Researcher: The target is a Cro/Cl family transcriptional regulator.

Target sequence: MRNNLKYYRELRGLTTRELAKRSRVSQAHIVFIEQEKRAPTIPIARRIAKALDCELDEIFPEEYEHLKI

Starting minibinder sequence: MTIEEALEIIIEIDEKLNEDPKNLSKEDLEIGKKAAEVLRNGKIKEEQRKLVKEALKKMDELYEKLSDSKAYDEALQLLSDFIIAFEELLEQ

This is the structural model for those sequences.
């Protein structure tokens, strides 16, 4: 599933290891999400968005659009 | 395969990978992937959460140790499946 995780992570100057520490999501999970094969669960996606100071739909525009009001 | 069996399989494979990350049989790959899929569709009991957290920490540490090298690609792919499954179980 297409996403902007790599773009925003790099914009914040973070490696995948650094993002993992900030988000408390494993590095393996972050790498997997950036491969765009499967969307994360909502709780995982929210931790990542919070760690990047981004909105959920900025990082995951196609997958979580249905969760907007 | 039960949730308990899947957890045991993954923990045993993680122990093998800690001893020698290149010593994966084709059978380990096949049963490990199946075990991870069982967990991704399942739930754990409250008493299982501590075991899952401890195992996840070990697998995450091993993944980070190995991730700087392409020599361990098969181990990294399998560990990734295990880690994702365990993290999703804990988020229930």
């Amino acid at each position: 599933m297409r996403n902007n995780l790599k773009y925003y992570r790099e914009l914040r100057g973070l490696t995948t290891r650094e993002l993992a520490k900030r988000s408390r999501v494993s590095q393996a999970h972050i790498v997997f999400i950036e491969q765009e094969k499967r969307a994360p669960t909502i709780p995982i996606a929210r931790r990542i968005a919070k760690a990047l100071d981004c909105e959920l739909d900025e990082i995951f525009p196609e997958e979580y659009e249905h969760l907007k009001i | 395969m039960t949730i308990e069996e899947a957890l045991e399989i993954i923990i045993e494979i993680d122990e093998k990978l800690n001893e020698d990350p290149k010593n994966l049989s084709k059978e380990d790959l096949e049963i490990g992937k199946k075990a991870a899929e069982v967990l991704r569709n399942g739930k754990i009991k409250e008493e299982q959460r501590k075991l899952v957290k401890e195992a996840l920490k070990k697998m995450d540490e091993l993944y980070e140790k190995l991730s700087d090298s392409k020599a361990y690609d098969e181990a990294l792919q399998l560990l990734s499946d295990f880690i994702i499954a365990f993290e999703e179980l804990l988020e229930q």

All structures and binding outcomes here are computed predictions, not measurements.

The first variant is I84M in the binder. What does it do?

Modeller: I84, in the binder's fourth helix, packs against the target's H29 and F32. With methionine, predicted binding is much weaker, and no reliable bound arrangement emerges. Both side chains are hydrophobic, so shape is the likely issue: compact, branched isoleucine may fit these two rings better than a long, flexible chain.

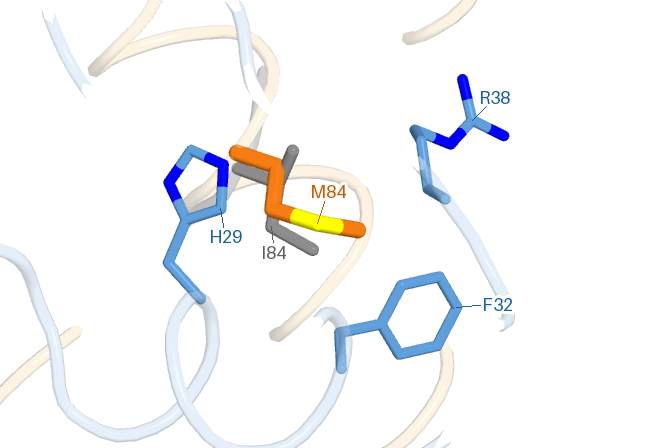
I84M beside the target's H29, F32 and R38, with the old side chain in gray, the new one in orange and target residues in blue. Throughout, dashed lines are the polar contacts of just the one model drawn; the text counts only contacts that most of the models share.

Researcher: What about E87I, in the same helix?

Modeller: E87 rests against the target's S26 and hydrogen bonds to its backbone, its side chain and H29. The substitution makes predicted binding far weaker, leaving the binder's placement uncertain. Isoleucine's side chain cannot hydrogen bond, so these polar target groups probably lose their partner.

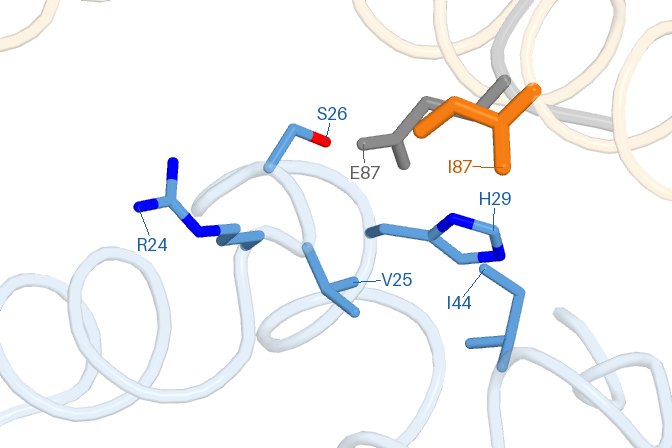
E87I with the target's R24, V25, S26, H29 and I44.

Researcher: How does D60M fare?

Modeller: D60, in the third helix, only grazes the target's S26 and Q27. Predicted binding is weaker with methionine, and the complex has no dependable geometry. Such slight contacts don't explain the loss, though a polar residue may suit these polar neighbours better.

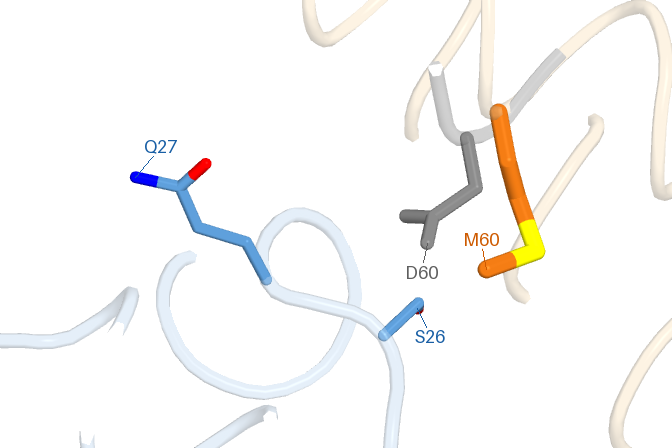
D60M near the target's S26 and Q27.

Researcher: And methionine in place of E88?

Modeller: E88 sits in the fourth helix, against the target's T41. E88M gives much weaker predicted binding, with no trustworthy pose. Methionine keeps a long side chain but drops the negative charge, which may matter with the target's R38 nearby.

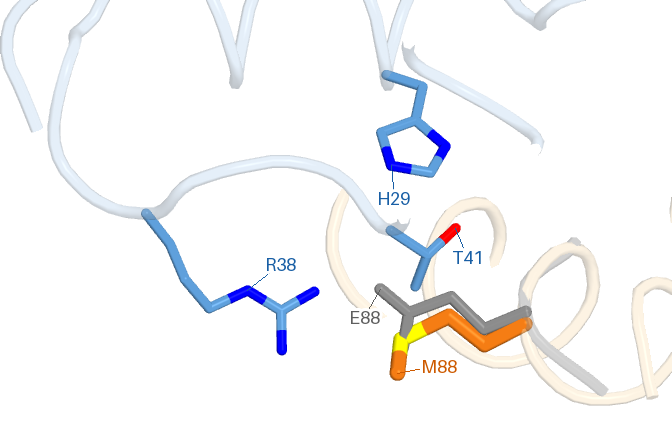
E88M, overlaid on the baseline's pose, with the target's H29, R38 and T41.

Researcher: What happens with R40F?

Modeller: The binder's R40, in the second helix, lies against the target's R38, bringing two positive charges together. With phenylalanine, predicted binding is far weaker, and the binder finds no convincing position. Any relief from repulsion is apparently outweighed by the loss of arginine's reach or polarity.

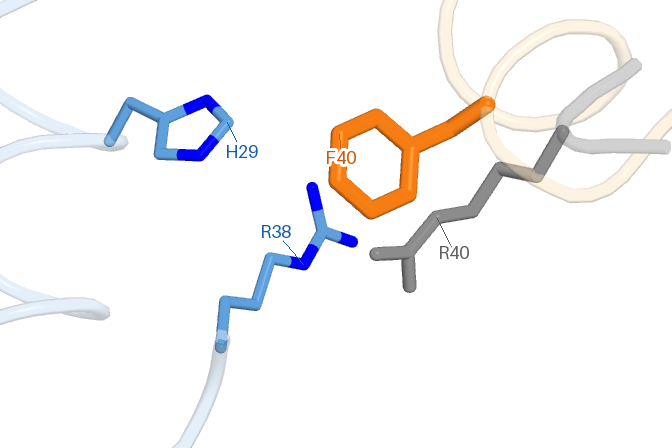
R40F with the target's H29 and R38.

Researcher: And R40Y?

Modeller: This replaces the same arginine beside the target's R38. Predicted binding is weaker than the baseline's, though the drop is smaller than with phenylalanine. The pose is again uncertain. Tyrosine's hydroxyl may restore some useful polarity, but neither ring stands in for arginine.

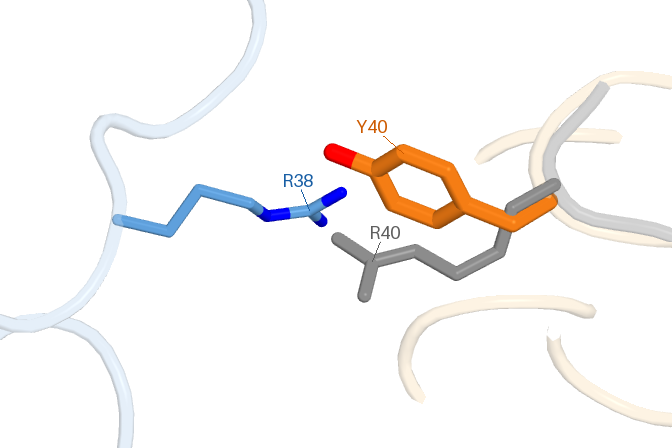
R40Y, overlaid on the baseline's pose, beside the target's R38.

Researcher: What does Y63L do?

Modeller: Y63 extends from the third helix to lie against the target's Q27 and A28. Leucine leaves predicted binding much weaker, without a well-defined complex. Alanine's tiny side chain lets a broad ring come close to the target's helix, and leucine probably cannot cover the same surface.

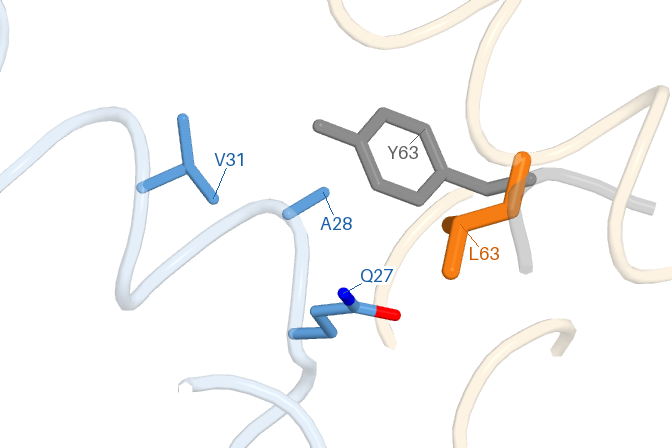
Y63L with the target's Q27, A28 and V31.

Researcher: How about its neighbour, with E64Q?

Modeller: E64, also in the third helix, has a backbone hydrogen bond with the target's R17. Predicted binding is essentially unchanged, so the baseline stays. Glutamine keeps that bond and has nearly the same size and shape, which suggests the negative charge is dispensable in this design.

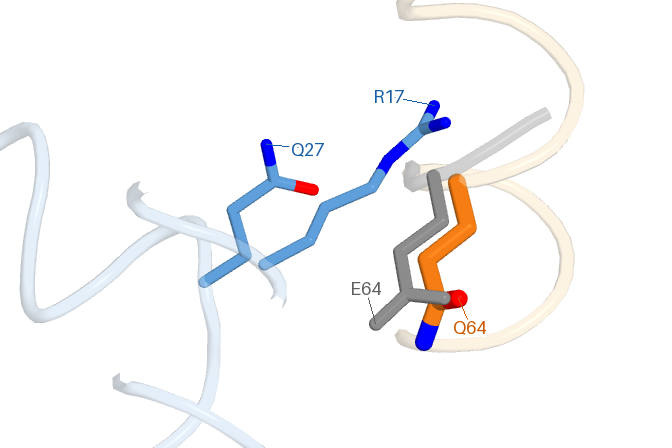
E64Q with the target's R17 and Q27.

Researcher: And E64W?

Modeller: Here tryptophan replaces the same glutamate next to the target's R17. Much weaker predicted binding follows, and no reliable pose is found. A backbone bond needs no particular side chain, so the trouble more likely comes from putting a bulky, mostly nonpolar ring where a slender polar chain fits.

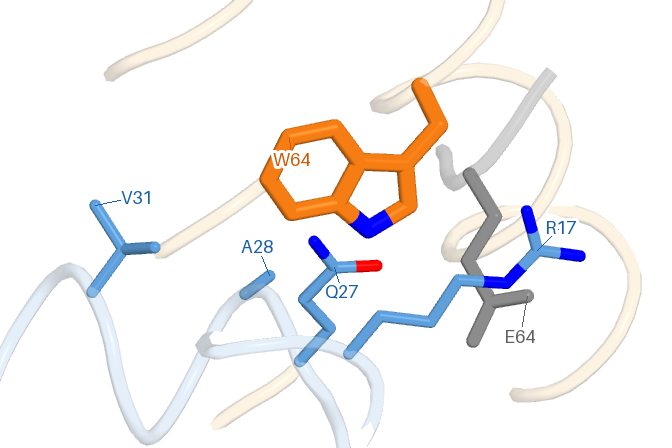
E64W with the target's R17, Q27, A28 and V31.

Researcher: What comes of E87K?

Modeller: E87 is the glutamate that hydrogen bonds to the target's S26 and H29. With lysine, predicted binding is far weaker and the docking is unresolved. Lysine donates hydrogen bonds but cannot accept them as a carboxylate does. Together with the isoleucine result, this points to a need for an acceptor here.

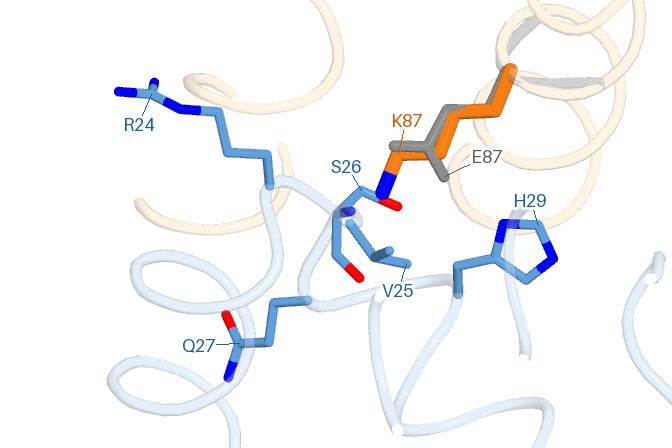
E87K, overlaid on the baseline's pose, with the target's R24, V25, S26, Q27 and H29.

Researcher: What about E91V?

Modeller: E91, in the loop at the binder's C-terminal end, touches the target's P43 and I44 and forms a salt bridge with R47. Predicted binding is stronger, and this variant becomes the baseline. Valine gives up the salt bridge but packs against all three residues. Proline and isoleucine offer a nonpolar surface, which probably suits a small hydrophobic side chain better than a charged one. Elsewhere, the binder's E37 gains a salt bridge to the target's R38, while E64 loses its backbone bond to R17.

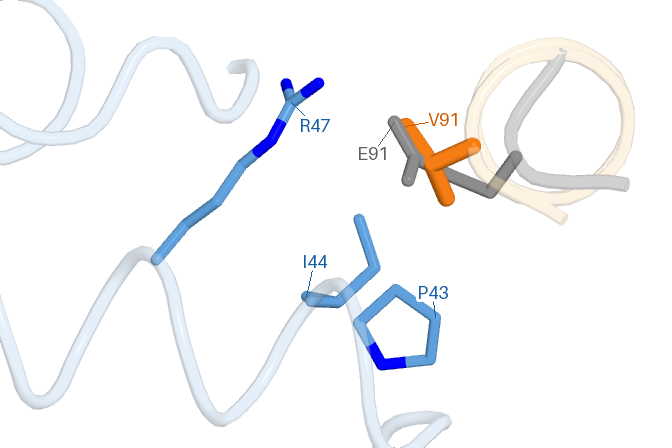
E91V with the target's P43, I44 and R47.

Researcher: With V91 in place, what does I84M do?

Modeller: I84 still sits against the target's H29 and F32. Methionine makes predicted binding weaker on this baseline too. This time the complex holds a pose, with M84 touching both rings, but the binder's E88 loses a contact it has with H29 in the baseline. The longer chain may disturb the packing around that histidine.

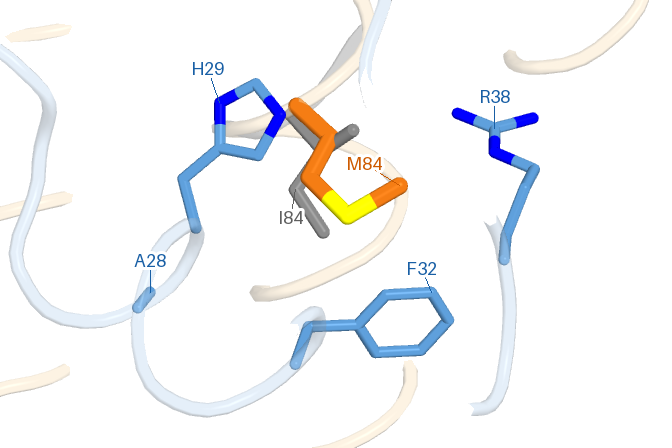
I84M with the target's A28, H29, F32 and R38.

Researcher: How does Y63M turn out?

Modeller: In the current baseline, Y63 rests on the target's A28. Predicted binding is much weaker with methionine. M63 still reaches A28, but the target's R38 loses both its salt bridge with the binder's E37 and its packing with R40. The tyrosine ring may help set how the whole binder sits, so keeping the local contact is not enough.

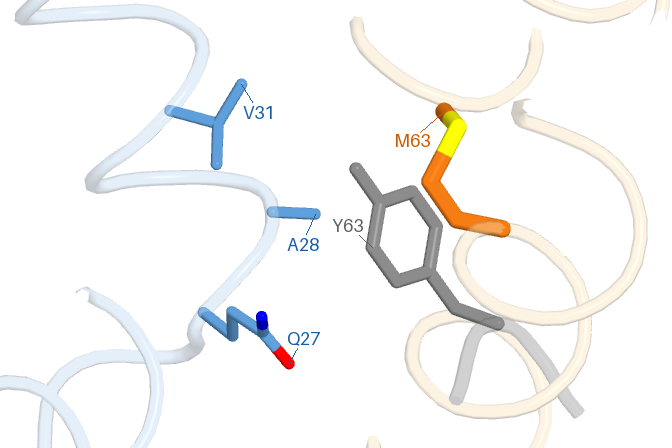
Y63M with the target's Q27, A28 and V31.

Researcher: And D68N?

Modeller: D68 lies in the loop after the third helix. It pairs with the target's R17 in the starting design, but has no consistent target contact in the current baseline. Asparagine gives stronger predicted binding and is carried forward alongside V91. N68 makes no lasting contact either, so the contacts don't explain the gain. An effect on the loop's shape or the binder's charge is possible.

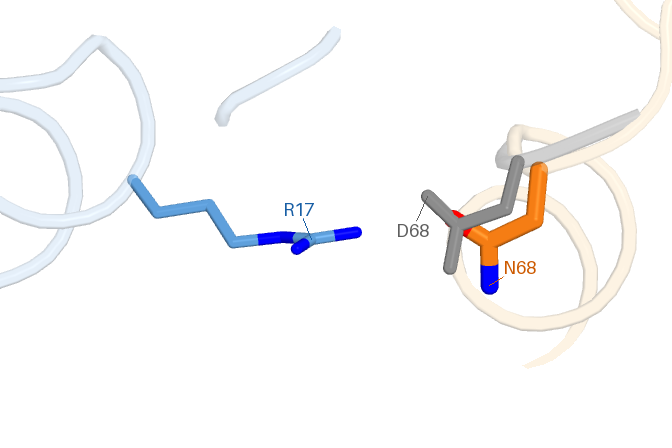
D68N near the target's R17.

Researcher: What is the effect of S80A?

Modeller: S80, in the fourth helix, just brushes the target's A28 and F32. Predicted binding is stronger with alanine, which joins V91 and N68 in the baseline. A80 packs against F32, and the binder's I84 gains contact with the target's R38, although E37 loses its salt bridge there. Removing a hydroxyl from beside an aromatic ring probably makes a better nonpolar fit, and alanine also favors helix formation.

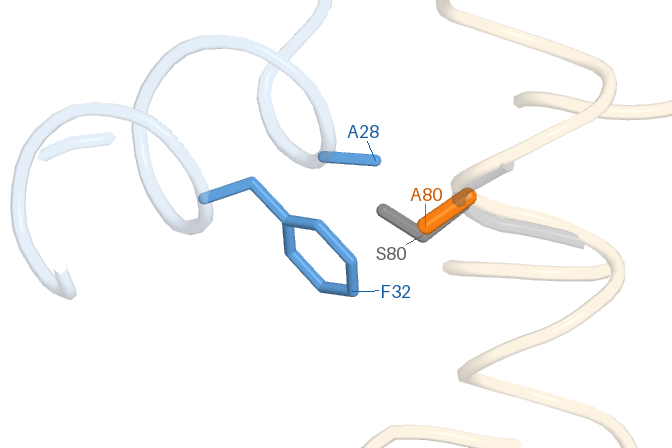
S80A with the target's A28 and F32.

Researcher: What happens with Y63E?

Modeller: Y63 continues to cover the target's A28. Glutamate makes predicted binding far weaker, with no credible bound arrangement. It puts a charge against a nonpolar spot and, like leucine and methionine, lacks the ring. The missing ring is the simplest explanation for all three results.

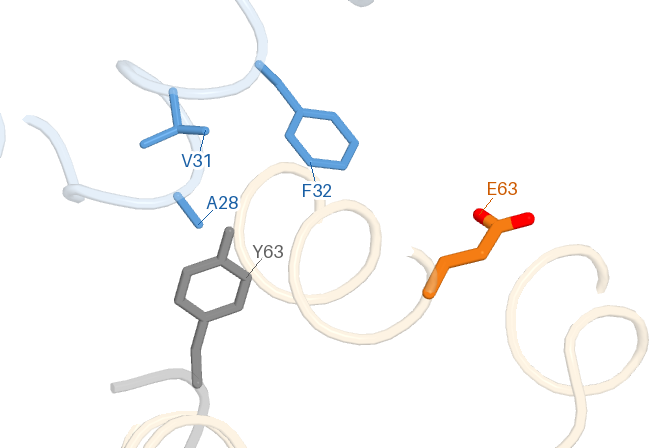
Y63E, overlaid on the baseline's pose, with the target's A28, V31 and F32.

Researcher: And R40I?

Modeller: The binder's R40 now has only the closeness of its positive charge to the target's R38. With isoleucine, predicted binding is weaker. I40 hardly reaches R38. The binder's E88 gains packing with the target's H29 and hydrogen bonds to T41's backbone and side chain, but V91 loses contact with R47. The binder may shift without its long, polar arginine, though the contacts don't settle why this residue is preferred.

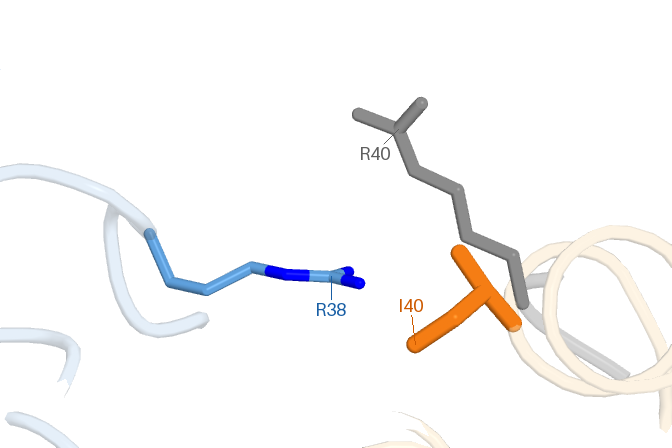
R40I beside the target's R38.

Researcher: What does E64I do?

Modeller: In this baseline, E64 forms a salt bridge with the target's R17. The outcome is weaker predicted binding. I64 loses that pairing and only skims the target's Q27. Since glutamine is tolerated in the starting design and tryptophan is not, the position probably needs a flexible polar side chain, though not necessarily a charged one.

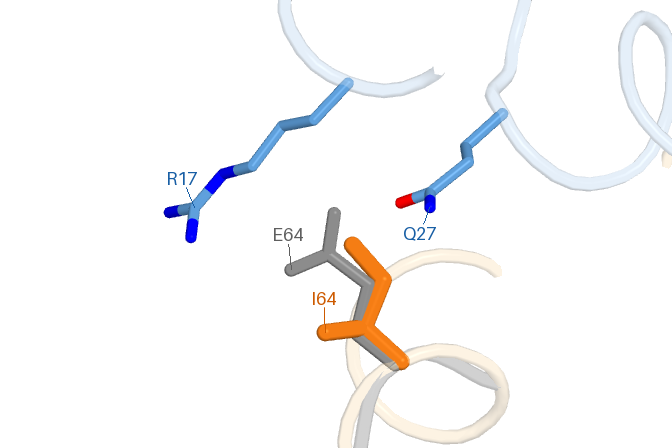
E64I with the target's R17 and Q27.

Researcher: Which design comes out best overall?

Modeller: The one combining E91V, D68N and S80A. Its predicted binding is much stronger than the starting design's, and its interface is modelled with confidence.

Its sequence is: MTIEEALEIIIEIDEKLNEDPKNLSKEDLEIGKKAAEVLRNGKIKEEQRKLVKEALKKMDELYEKLSNSKAYDEALQLLADFIIAFEELLVQ

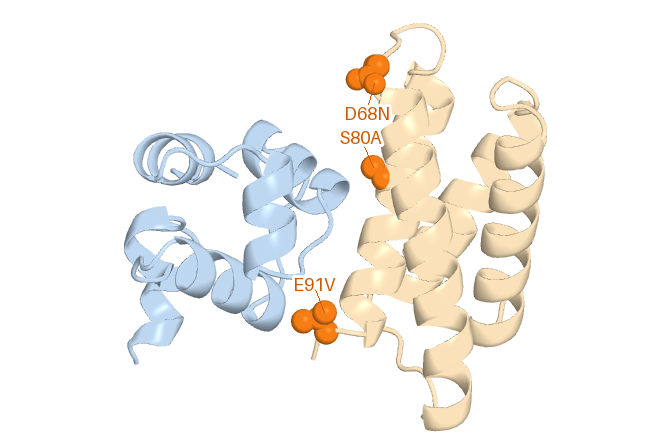
The whole final complex, with the target in pale blue, the binder in pale orange and the side chains that differ from the start as orange spheres.

Researcher: So what does this target want from a binder?

Modeller: The predictions favor a close nonpolar fit around the target's A28, H29 and F32. On the binder, that means tyrosine at 63 and isoleucine at 83 against A28, alanine at 80 against F32, and isoleucine at 84 against H29, F32 and R38. Position 83 is never varied, so its preference is untested. A small hydrophobic residue, valine, suits position 91 against the target's P43, I44 and R47.

They also favor well-placed polar groups. The binder's E87 hydrogen bonds to the target's S26 and H29 while packing against V25, S26 and I44. E88 touches the target's T41 and, in the final design, forms a salt bridge with R38. Position 64 suits a flexible polar residue facing the target's R17. Asparagine is preferred over aspartate at 68, for reasons that remain unclear.

The predictions argue against losing the ring at 63, putting methionine at 60, 84 or 88, removing the hydrogen bond acceptor at 87, or placing nonpolar bulk at 64. They also favor keeping the binder's R40 over every replacement tried, despite the like charge beside it. Individual contacts are an incomplete guide: here an apparent repulsion is worth keeping, while the salt bridge at 91 is worth trading for nonpolar packing.